A DUF1878 family protein from Bacillus posed a problem of mixed chemistry. Its largely helical site placed aromatic and aliphatic side chains among glutamates and lysine, so a binder had to cover greasy surface without leaving buried polar groups unpaired. All statements about binding here come from computed structures and outcomes, not from measurements.

Target sequence: METIEKRIERLEYYQKLMLELVDLESWPLHHLVMKRKLSEEEVEELFYLCEELTVEYKNQKAEGFVGFTPLLQDFIGRLNEKLSPLETIEALHKEQLYQPLMLILKHTIIEQHSKSS

Starting binder, a nanobody of 119 residues: EVQLVESGGGLVQPGGSLRLSCAASGFTFNRSQMSWVRQAPGKGLEWVSYIISSFGFKNYADSVKGRFTISRDNSKNTLYLQMNSLRAEDTASYYCARNAGDGFDADVWGQGTLVTVSS

Predicted starting complex, target first:
Amino acid sequence: METIEKRIERLEYYQKLMLELVDLESWPLHHLVMKRKLSEEEVEELFYLCEELTVEYKNQKAEGFVGFTPLLQDFIGRLNEKLSPLETIEALHKEQLYQPLMLILKHTIIEQHSKSS
Amino acid sequence: EVQLVESGGGLVQPGGSLRLSCAASGFTFNRSQMSWVRQAPGKGLEWVSYIISSFGFKNYADSVKGRFTISRDNSKNTLYLQMNSLRAEDTASYYCARNAGDGFDADVWGQGTLVTVSS
């Protein structure tokens, strides 16, 4: 009779086998979600955040904003603690999710590092 | 050739239900973000619902939240809209759309399917 613990071990083994069959480099956000052990609810929260900030970015751009440090700070401050901001931005961008937002957030990070050096 | 073909519209009584389908071809459906957009007679376009390519993330306009459900079947390259508790104000042509990579803009549209909610 299979215990709950043994069932979990078998399912984790099947997950390993399935990951060997997929090209994870093409799916870096999927890989990140599994690596950082995000729940479905935590992933939904990430997408709601990105959707809200995409709208805010478009509004600010239409109003003539040229710098987006406060938008980046809002993203970092609301991002799930399990996630690194730059890694998450790159994963979303590579999966073609929220690309305008991700590009401006990455650009803003790069500008901040250039100024601090 | 990129195509989106809607079906499932028709005449329905208030409180009734319909399921719309959108058959997609000519592109990689499982990596595409998809929307339903509607246009009531004599009105502008109204975004109804949005679903991203994976993870099952979906969102809805407030006017349909709780009554409509967007879904997709990547194995059949098909987008769905289940419409329940229909009201007269839901009367519109419903369009399936593929979103461009910049988020909310659509770059491919279907021809639409008419939904009429009337006694």
């Amino acid at each position: 009779m299979e215990t709950i613990e043994k069932r979990i071990e078998r399912l984790e083994y099947y997950q390993k086998l399935m990951l060997e069959l997929v090209d994870l480099e093409s799916w870096p956000l999927h890989h990140l979600v599994m690596k950082r052990k995000l729940s479905e609810e935590e992933v939904e929260e990430l997408f709601y955040l990105c959707e809200e900030l995409t709208v805010e970015y478009k509004n600010q751009k239409a109003e003539g904003f040229v710098g987006f440090t406060p938008l980046l700070q809002d993203f970092i401050g609301r991002l799930n603690e399990k996630l690194s901001p730059l890694e998450t931005i790159e994963a979303l961008h590579k999966e073609q999710l929220y690309q305008p937002l991700m590009l401006i957030l990455k650009h803003t990070i790069i500008e901040q590092h250039s100024k601090s050096s | 050739e990129v195509q989106l073909v809607e079906s499932g519209g028709g005449l329905v009584q208030p409180g009734g239900s319909l399921r719309l389908s959108c058959a997609a071809s000519g592109f990689t459906f499982n990596r595409s973000q998809m929307s339903w957009v509607r246009q009531a007679p004599g009105k502008g376009l109204e975004w109804v619902s949005y679903i991203i390519s994976s993870f099952g993330f979906k969102n809805y306009a407030d006017s349909v939240k709780g009554r409509f459900t967007i879904s997709r079947d990547n194995s059949k390259n098909t987008l769905y809209l289940q419409m329940n508790s229909l009201r007269a104000e839901d009367t519109a042509s419903y369009y399936c759309a593929r979103n461009a990579g910049d988020g909310f803009d659509a770059d491919v549209w279907g021809q639409g399917t008419l939904v009429t909610v009337s006694s």

Residues are numbered sequentially along each chain, not by an antibody scheme. At the start, the binder's CDR2 loop set Phe55 against the target's Leu29, His30, Val33, Val43 and Phe47, while CDR1 reached target Trp27 and Gln96, and CDR3 reached target Val55 and Pro100. Every edit was made to the binder.

## Step 1: Positions 57 and 101

Phe57→Val in CDR2 with Gly101→Phe in CDR3 was computed to be favorable, and the pair became the running best. The smaller Val57 still lay against target Glu44, Phe47 and Tyr48. Whereas glycine had only grazed the target, Phe101 rested on its Gln96 and formed backbone-to-backbone hydrogen bonds with its Tyr98 and Gln99. Binder Tyr50 gained a hydrogen bond to target Glu51, although two contacts with target Leu97 disappeared. Better seating of CDR3 may explain the gain, but neither edit was tested alone.

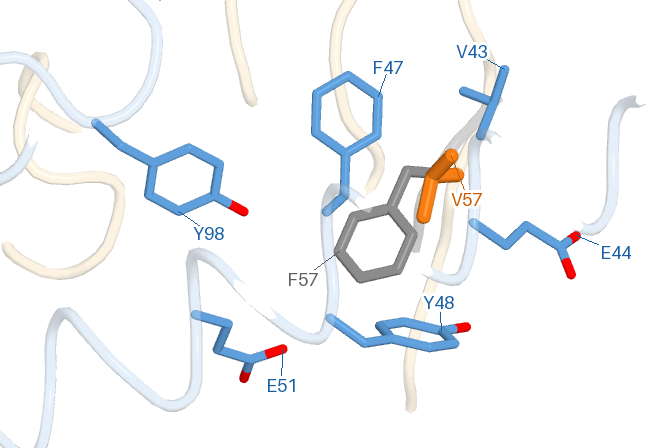
Phe57→Val beside target Glu44, Phe47 and Tyr48, with the old side chain gray, the new one orange and target residues blue. The close-ups each come from a single predicted structure, whose polar contacts are dashed; the text goes by what most predictions agree on, which may be fewer bonds.

## Step 2: Position 102

Asp102→Leu was computed to be unfavorable and was dropped. This CDR3 aspartate had formed a salt bridge with target Lys58 and touched Pro100, whereas leucine merely brushed target Glu51 and Val55. The neighboring Phe101 also lost its backbone hydrogen bonds. In this pose, a charge pair had apparently been traded for too little nonpolar contact.

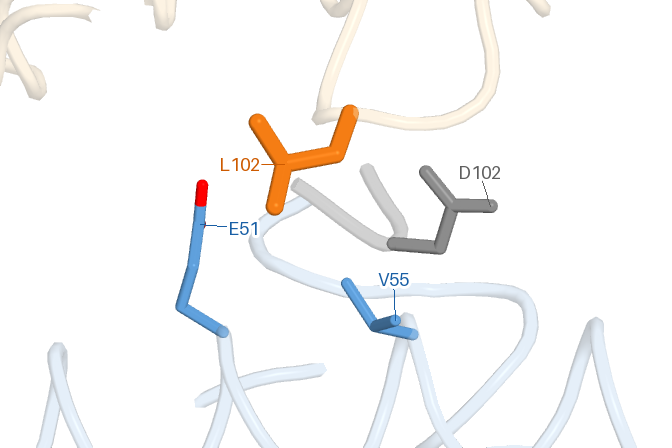
Asp102→Leu near target Glu51 and Val55, with the old binder laid onto the new pose.

## Step 3: Position 59

Asn59→Ser, in CDR2, was computed to be strongly unfavorable and was not kept. The variant could not be placed reliably on the target. Asparagine had made only marginal contact with target Tyr48 and Glu51, so the contacts did not explain so large an effect.

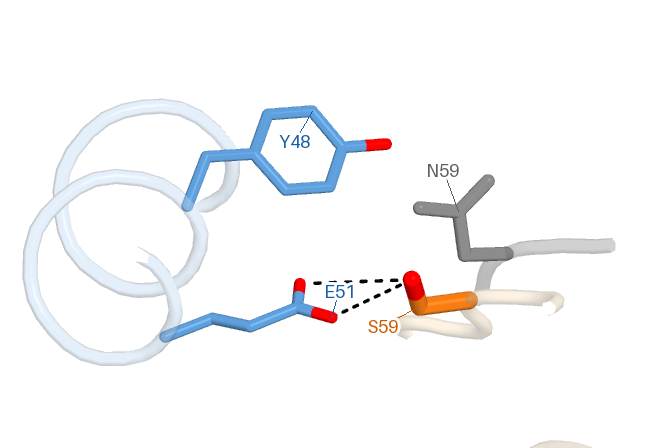
Asn59→Ser with target Tyr48 and Glu51.

## Step 4: Position 99

The CDR3 edit Asn99→Lys was computed to be unfavorable, leaving the running best unchanged. Asparagine had no consistent target contact, and lysine only skimmed target Gln96. A few contacts appeared elsewhere, but Phe101 again lost its backbone bonds to target Tyr98 and Gln99. The long, charged side chain may have disturbed the loop.

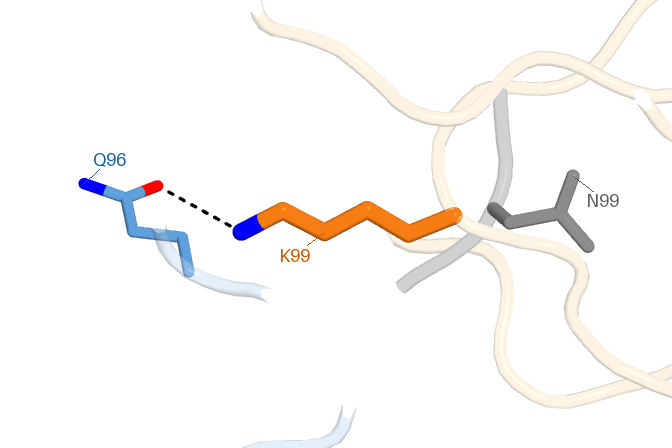
Asn99→Lys near target Gln96.

## Step 5: Positions 55, 57, 104 and 105

Together, Phe55→Ser, Val57→Pro, Phe104→Leu and Asp105→Leu were computed to be strongly unfavorable and were discarded. No dependable pose emerged. Serine removed the ring from the hydrophobic patch around target Phe47, and proline constrained the CDR2 backbone. In CDR3, the leucines replaced a ring lying on target Val55 and Lys58 and a salt bridge to that lysine. Any of these could have mattered.

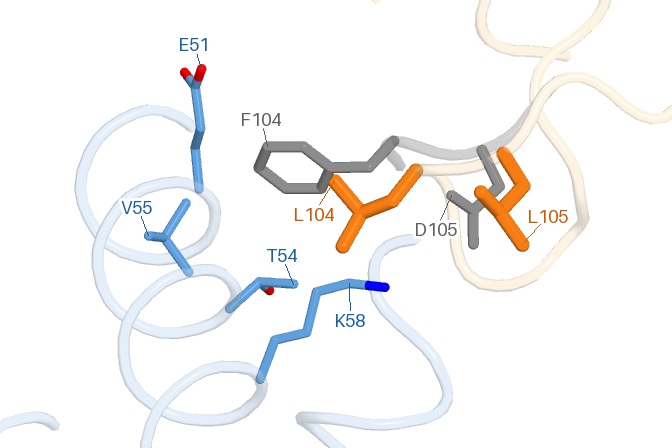
Phe104→Leu and Asp105→Leu near target Val55 and Lys58, with the variant laid onto the earlier pose.

## Step 6: Positions 33, 54, 57 and 102

The combination of Gln33→His, Ser54→Asn, Val57→His and Asp102→Leu was computed to be favorable and became the running best. The pose shifted. In CDR1, where glutamine had scarcely reached target Tyr98, His33 hydrogen-bonded to the backbone of target Glu95 and lay against Gln96 and Leu97. In CDR2, Asn54 kept serine's hydrogen bond to target His30 and added packing. His57 retained valine's contacts and hydrogen-bonded to target Glu44 and Glu51, as suits a ring that can both cover surface and donate hydrogen bonds.

Leu102 gave up the salt bridge but now settled against target Glu51 and Thr54. Since the same edit had been unfavorable alone, its value probably depended on the pose. No single edit could be given the credit.

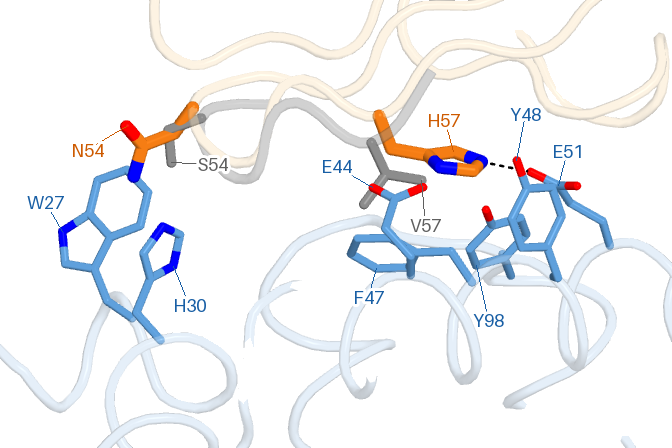
Val57→His and Ser54→Asn with target His30, Glu44, Phe47 and Glu51.

## Step 7: Positions 52, 54, 99 and 107

Ile52→Pro, Asn54→Trp, Asn99→Phe and Asp107→Tyr were computed to be strongly unfavorable as a set, gave no credible pose and were dropped. Ile52 had spanned target Phe47, Leu97 and Tyr98, which proline might not reach, and tryptophan put a bulky ring where Asn54 had bonded to target His30. The two CDR3 residues had made little or no contact, so damage to CDR2 was a plausible but unproven cause.

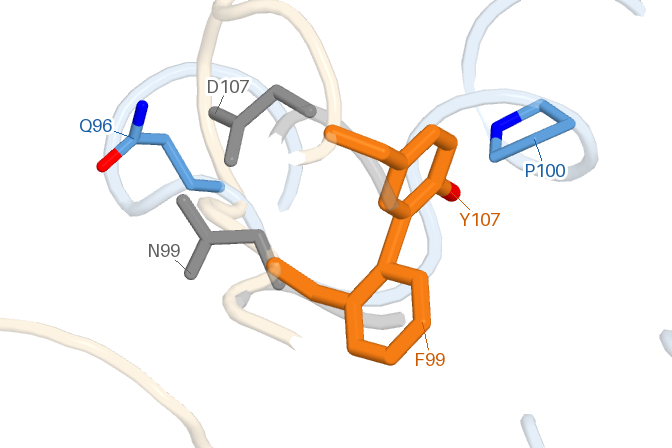
Asp107→Tyr and Asn99→Phe with target Gln96 and Pro100, the variant laid onto the earlier pose.

## Step 8: Positions 55 and 99

Pairing Phe55→Ile with Asn99→Lys was computed to be strongly unfavorable, and the running best stood. The complex could not be modelled with confidence. Asn99 had barely met target Gln96, while Phe55 had filled the patch from target Leu29 to Phe47. Branched isoleucine may be a poor substitute for a flat ring, though Lys99 had already carried a cost in step 4.

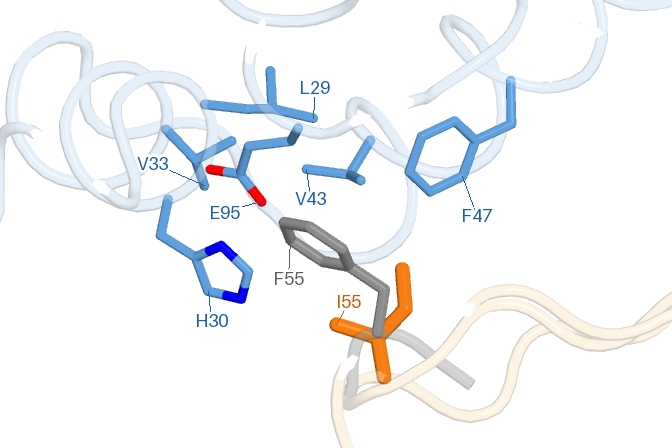
Phe55→Ile among target Leu29, His30, Val33, Val43 and Phe47, with the variant laid onto the earlier pose.

## Step 9: Positions 31, 55, 59 and 104

Arg31→Tyr, Phe55→His, Asn59→Met and Phe104→Tyr were jointly computed to be strongly unfavorable and were set aside. The pose became uncertain. Arg31 in CDR1 had rested on target Trp27, and methionine could not reproduce Asn59's hydrogen bond to target Glu51. Both phenylalanines became more polar, perhaps at a cost in desolvation, including Phe104, which had been tucked against target Thr54, Tyr57, Lys58 and Pro100.

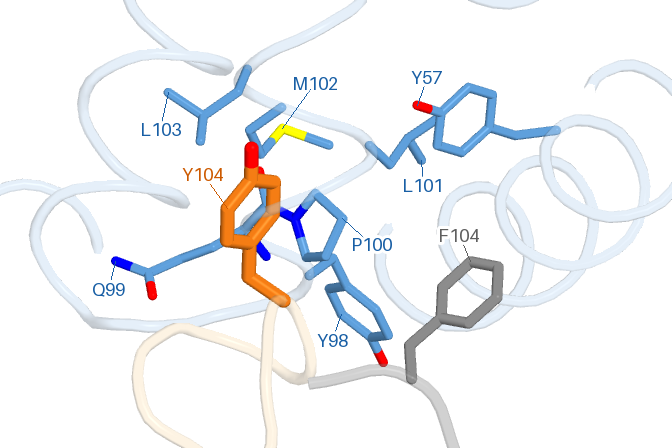
Phe104→Tyr near target Tyr57 and Pro100, with the variant laid onto the earlier pose.

## Step 10: Positions 31, 33, 101 and 104

The set Arg31→Gln, His33→Gln, Phe101→His and Phe104→Asp was computed to be strongly unfavorable and was not adopted. A pose survived, but with a thinner interface. Gln31 let go of target Trp27, Gln33 kept only target Leu97, and His101 held target Tyr98 but lost Leu97. Asp104 just grazed target Lys58, suggesting that a nearby opposite charge did not replace the ring's packing. Binder Asn54 also lost its hydrogen bond to target His30.

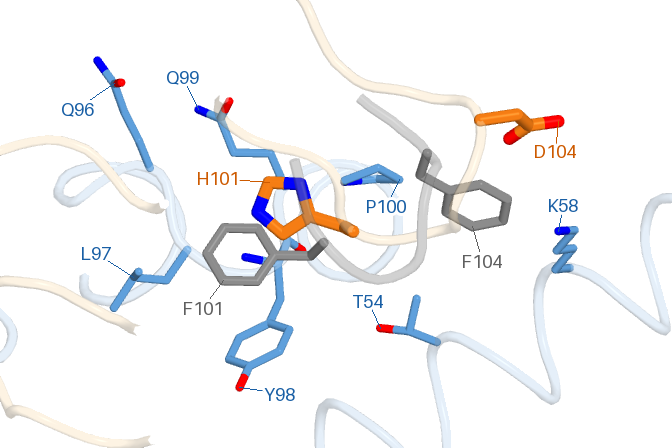
Phe101→His and Phe104→Asp with target Thr54, Lys58, Leu97, Tyr98 and Pro100.

## Step 11: Positions 33, 99, 101 and 105

His33→Met, Asn99→Arg, Phe101→Trp and Asp105→Phe were computed to be strongly unfavorable together and were abandoned. No reliable placement was found. Methionine lacked histidine's donor for the backbone of target Glu95. The other edits enlarged CDR3, both at Phe101, which had lain on target Leu97 and Tyr98, and at two peripheral positions, so crowding was also possible.

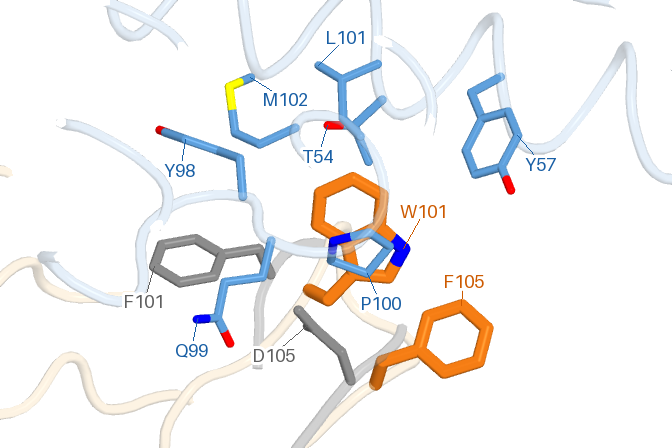
Phe101→Trp and Asp105→Phe near target Tyr98 and Pro100, with the variant laid onto the earlier pose.

## Step 12: Position 59

Asn59→Ser was computed to be favorable and was carried into the running best. Serine kept the hydrogen bond to target Glu51 while shedding asparagine's packing against it, and binder His57 lost its contacts with that glutamate. The contacts did not readily explain the gain. The edit had been strongly unfavorable in step 3, when position 59 made no such bond, so a short donor may suffice only once the pose brings it within reach.

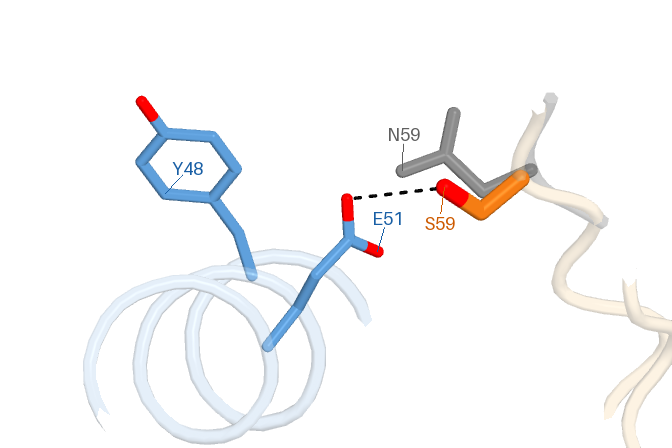
Asn59→Ser beside target Tyr48 and Glu51.

## Step 13: Positions 54, 57, 102 and 104

Combining Asn54→Thr, His57→Tyr, Leu102→Met and Phe104→Tyr was computed to be strongly unfavorable, and none was retained. Thr54 touched target His30 without hydrogen-bonding to it, and Tyr57 bonded to target Glu51 instead of Glu44. Met102 reached target Tyr98 but lost Thr54, Val55 and a backbone bond to Lys58. Tyr104 kept only target Thr54. These similar-looking replacements seemed collectively to loosen the fit along the helix.

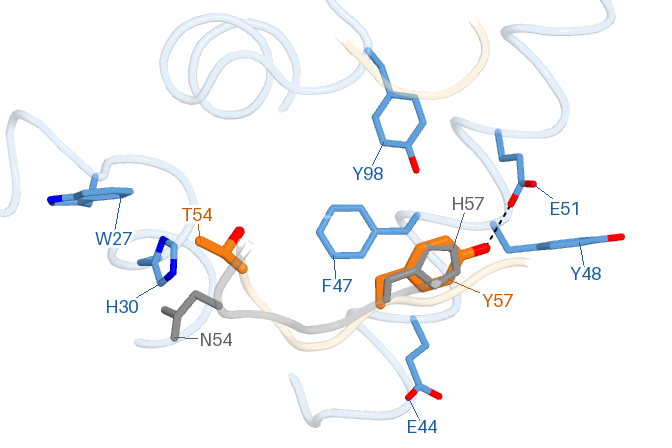
His57→Tyr and Asn54→Thr with target His30, Glu44, Phe47 and Glu51.

## Step 14: Positions 57 and 103

His57→Met with Gly103→Trp was computed to be strongly unfavorable, yielded no trustworthy pose and was dropped. Methionine could not replace the hydrogen bond to target Glu44, though nonpolar residues had served here in earlier poses. Gly103 had hardly touched target Lys58, but it lay between two CDR3 contact residues, where tryptophan may have clashed or restricted the backbone.

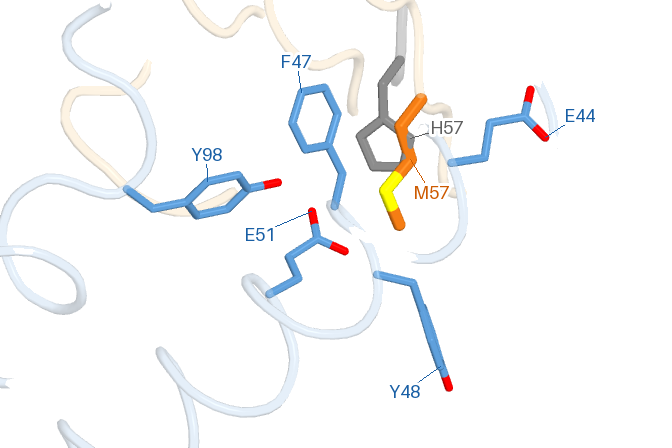
His57→Met near target Glu44, Phe47 and Tyr48.

## Step 15: Positions 55 and 107

Phe55→Val and Asp107→Val were computed to be strongly unfavorable as a pair, so the running best remained. Again the binder found no convincing pose. Asp107 had only brushed target Gln96, making the loss of Phe55 the likelier cause: valine was probably too small to span the hydrophobic patch.

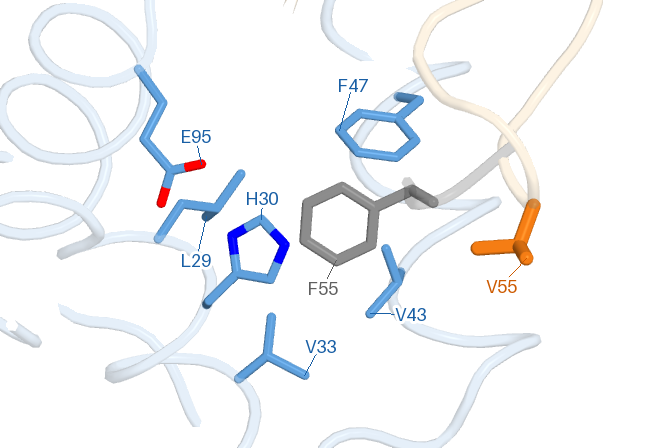
Phe55→Val among target Leu29, His30, Val33, Val43 and Phe47, with the variant laid onto the earlier pose.

## Step 16: Positions 31 and 107

Arg31→Ser with Asp107→Asn was computed to be roughly neutral and was not carried forward. Ser31 kept only a trace of the contact with target Trp27, Asn107 made no steady contact, and binder Asn99 gained a hydrogen bond to target Gln96. Neither original side chain appeared essential.

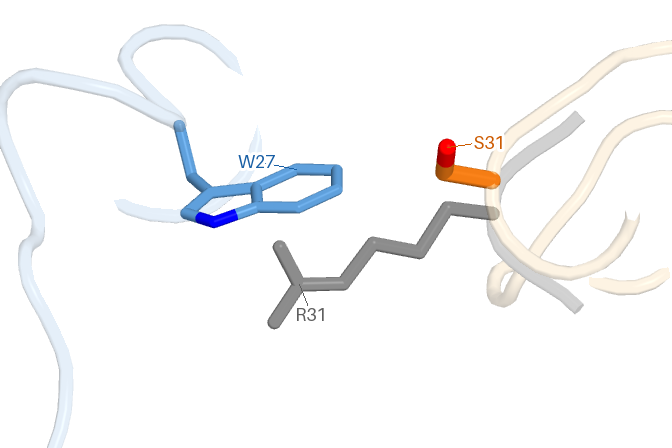
Arg31→Ser beside target Trp27.

## What the predictions favor

The best design came from step 12. It was computed to be far more favorable than the start, with a confidently predicted interface, and carried Gln33→His, Ser54→Asn, Phe57→His, Asn59→Ser, Gly101→Phe and Asp102→Leu.

Final sequence: EVQLVESGGGLVQPGGSLRLSCAASGFTFNRSHMSWVRQAPGKGLEWVSYIISNFGHKSYADSVKGRFTISRDNSKNTLYLQMNSLRAEDTASYYCARNAFLGFDADVWGQGTLVTVSS

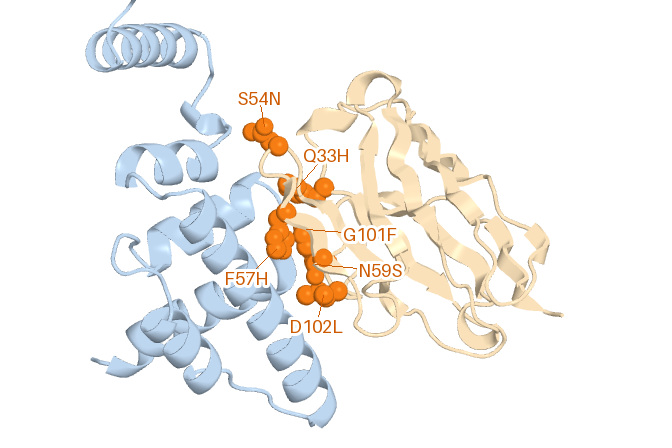
The final complex, with the target pale blue, the binder pale orange and side chains that differ from the start as orange spheres.

The predictions favored a nonpolar core. Binder Phe55 filled the patch around target Val33 and Phe47, Ile52 and Phe101 covered target Leu97 and Tyr98, and Leu102 and Phe104 lay along the helix bearing target Thr54 and Lys58. Every variant replacing Phe55 or Phe104 was strongly unfavorable, although each carried other edits too.

Around that core, the models favored uncharged hydrogen-bonding groups: binder His33 for the backbone of target Glu95, Asn54 for target His30, His57 for target Glu44, and Tyr50 and Ser59 for target Glu51. Binder positions 31 and 107 tolerated small polar replacements. The predictions argued against shrinking the two core phenylalanines or making them polar, introducing proline into CDR2, and placing long or bulky side chains at position 99 or 103, mostly on the evidence of combined edits. They favored Ser59 and Leu102 only in the company of the other changes, so an edit's value in one pose should not be assumed in another.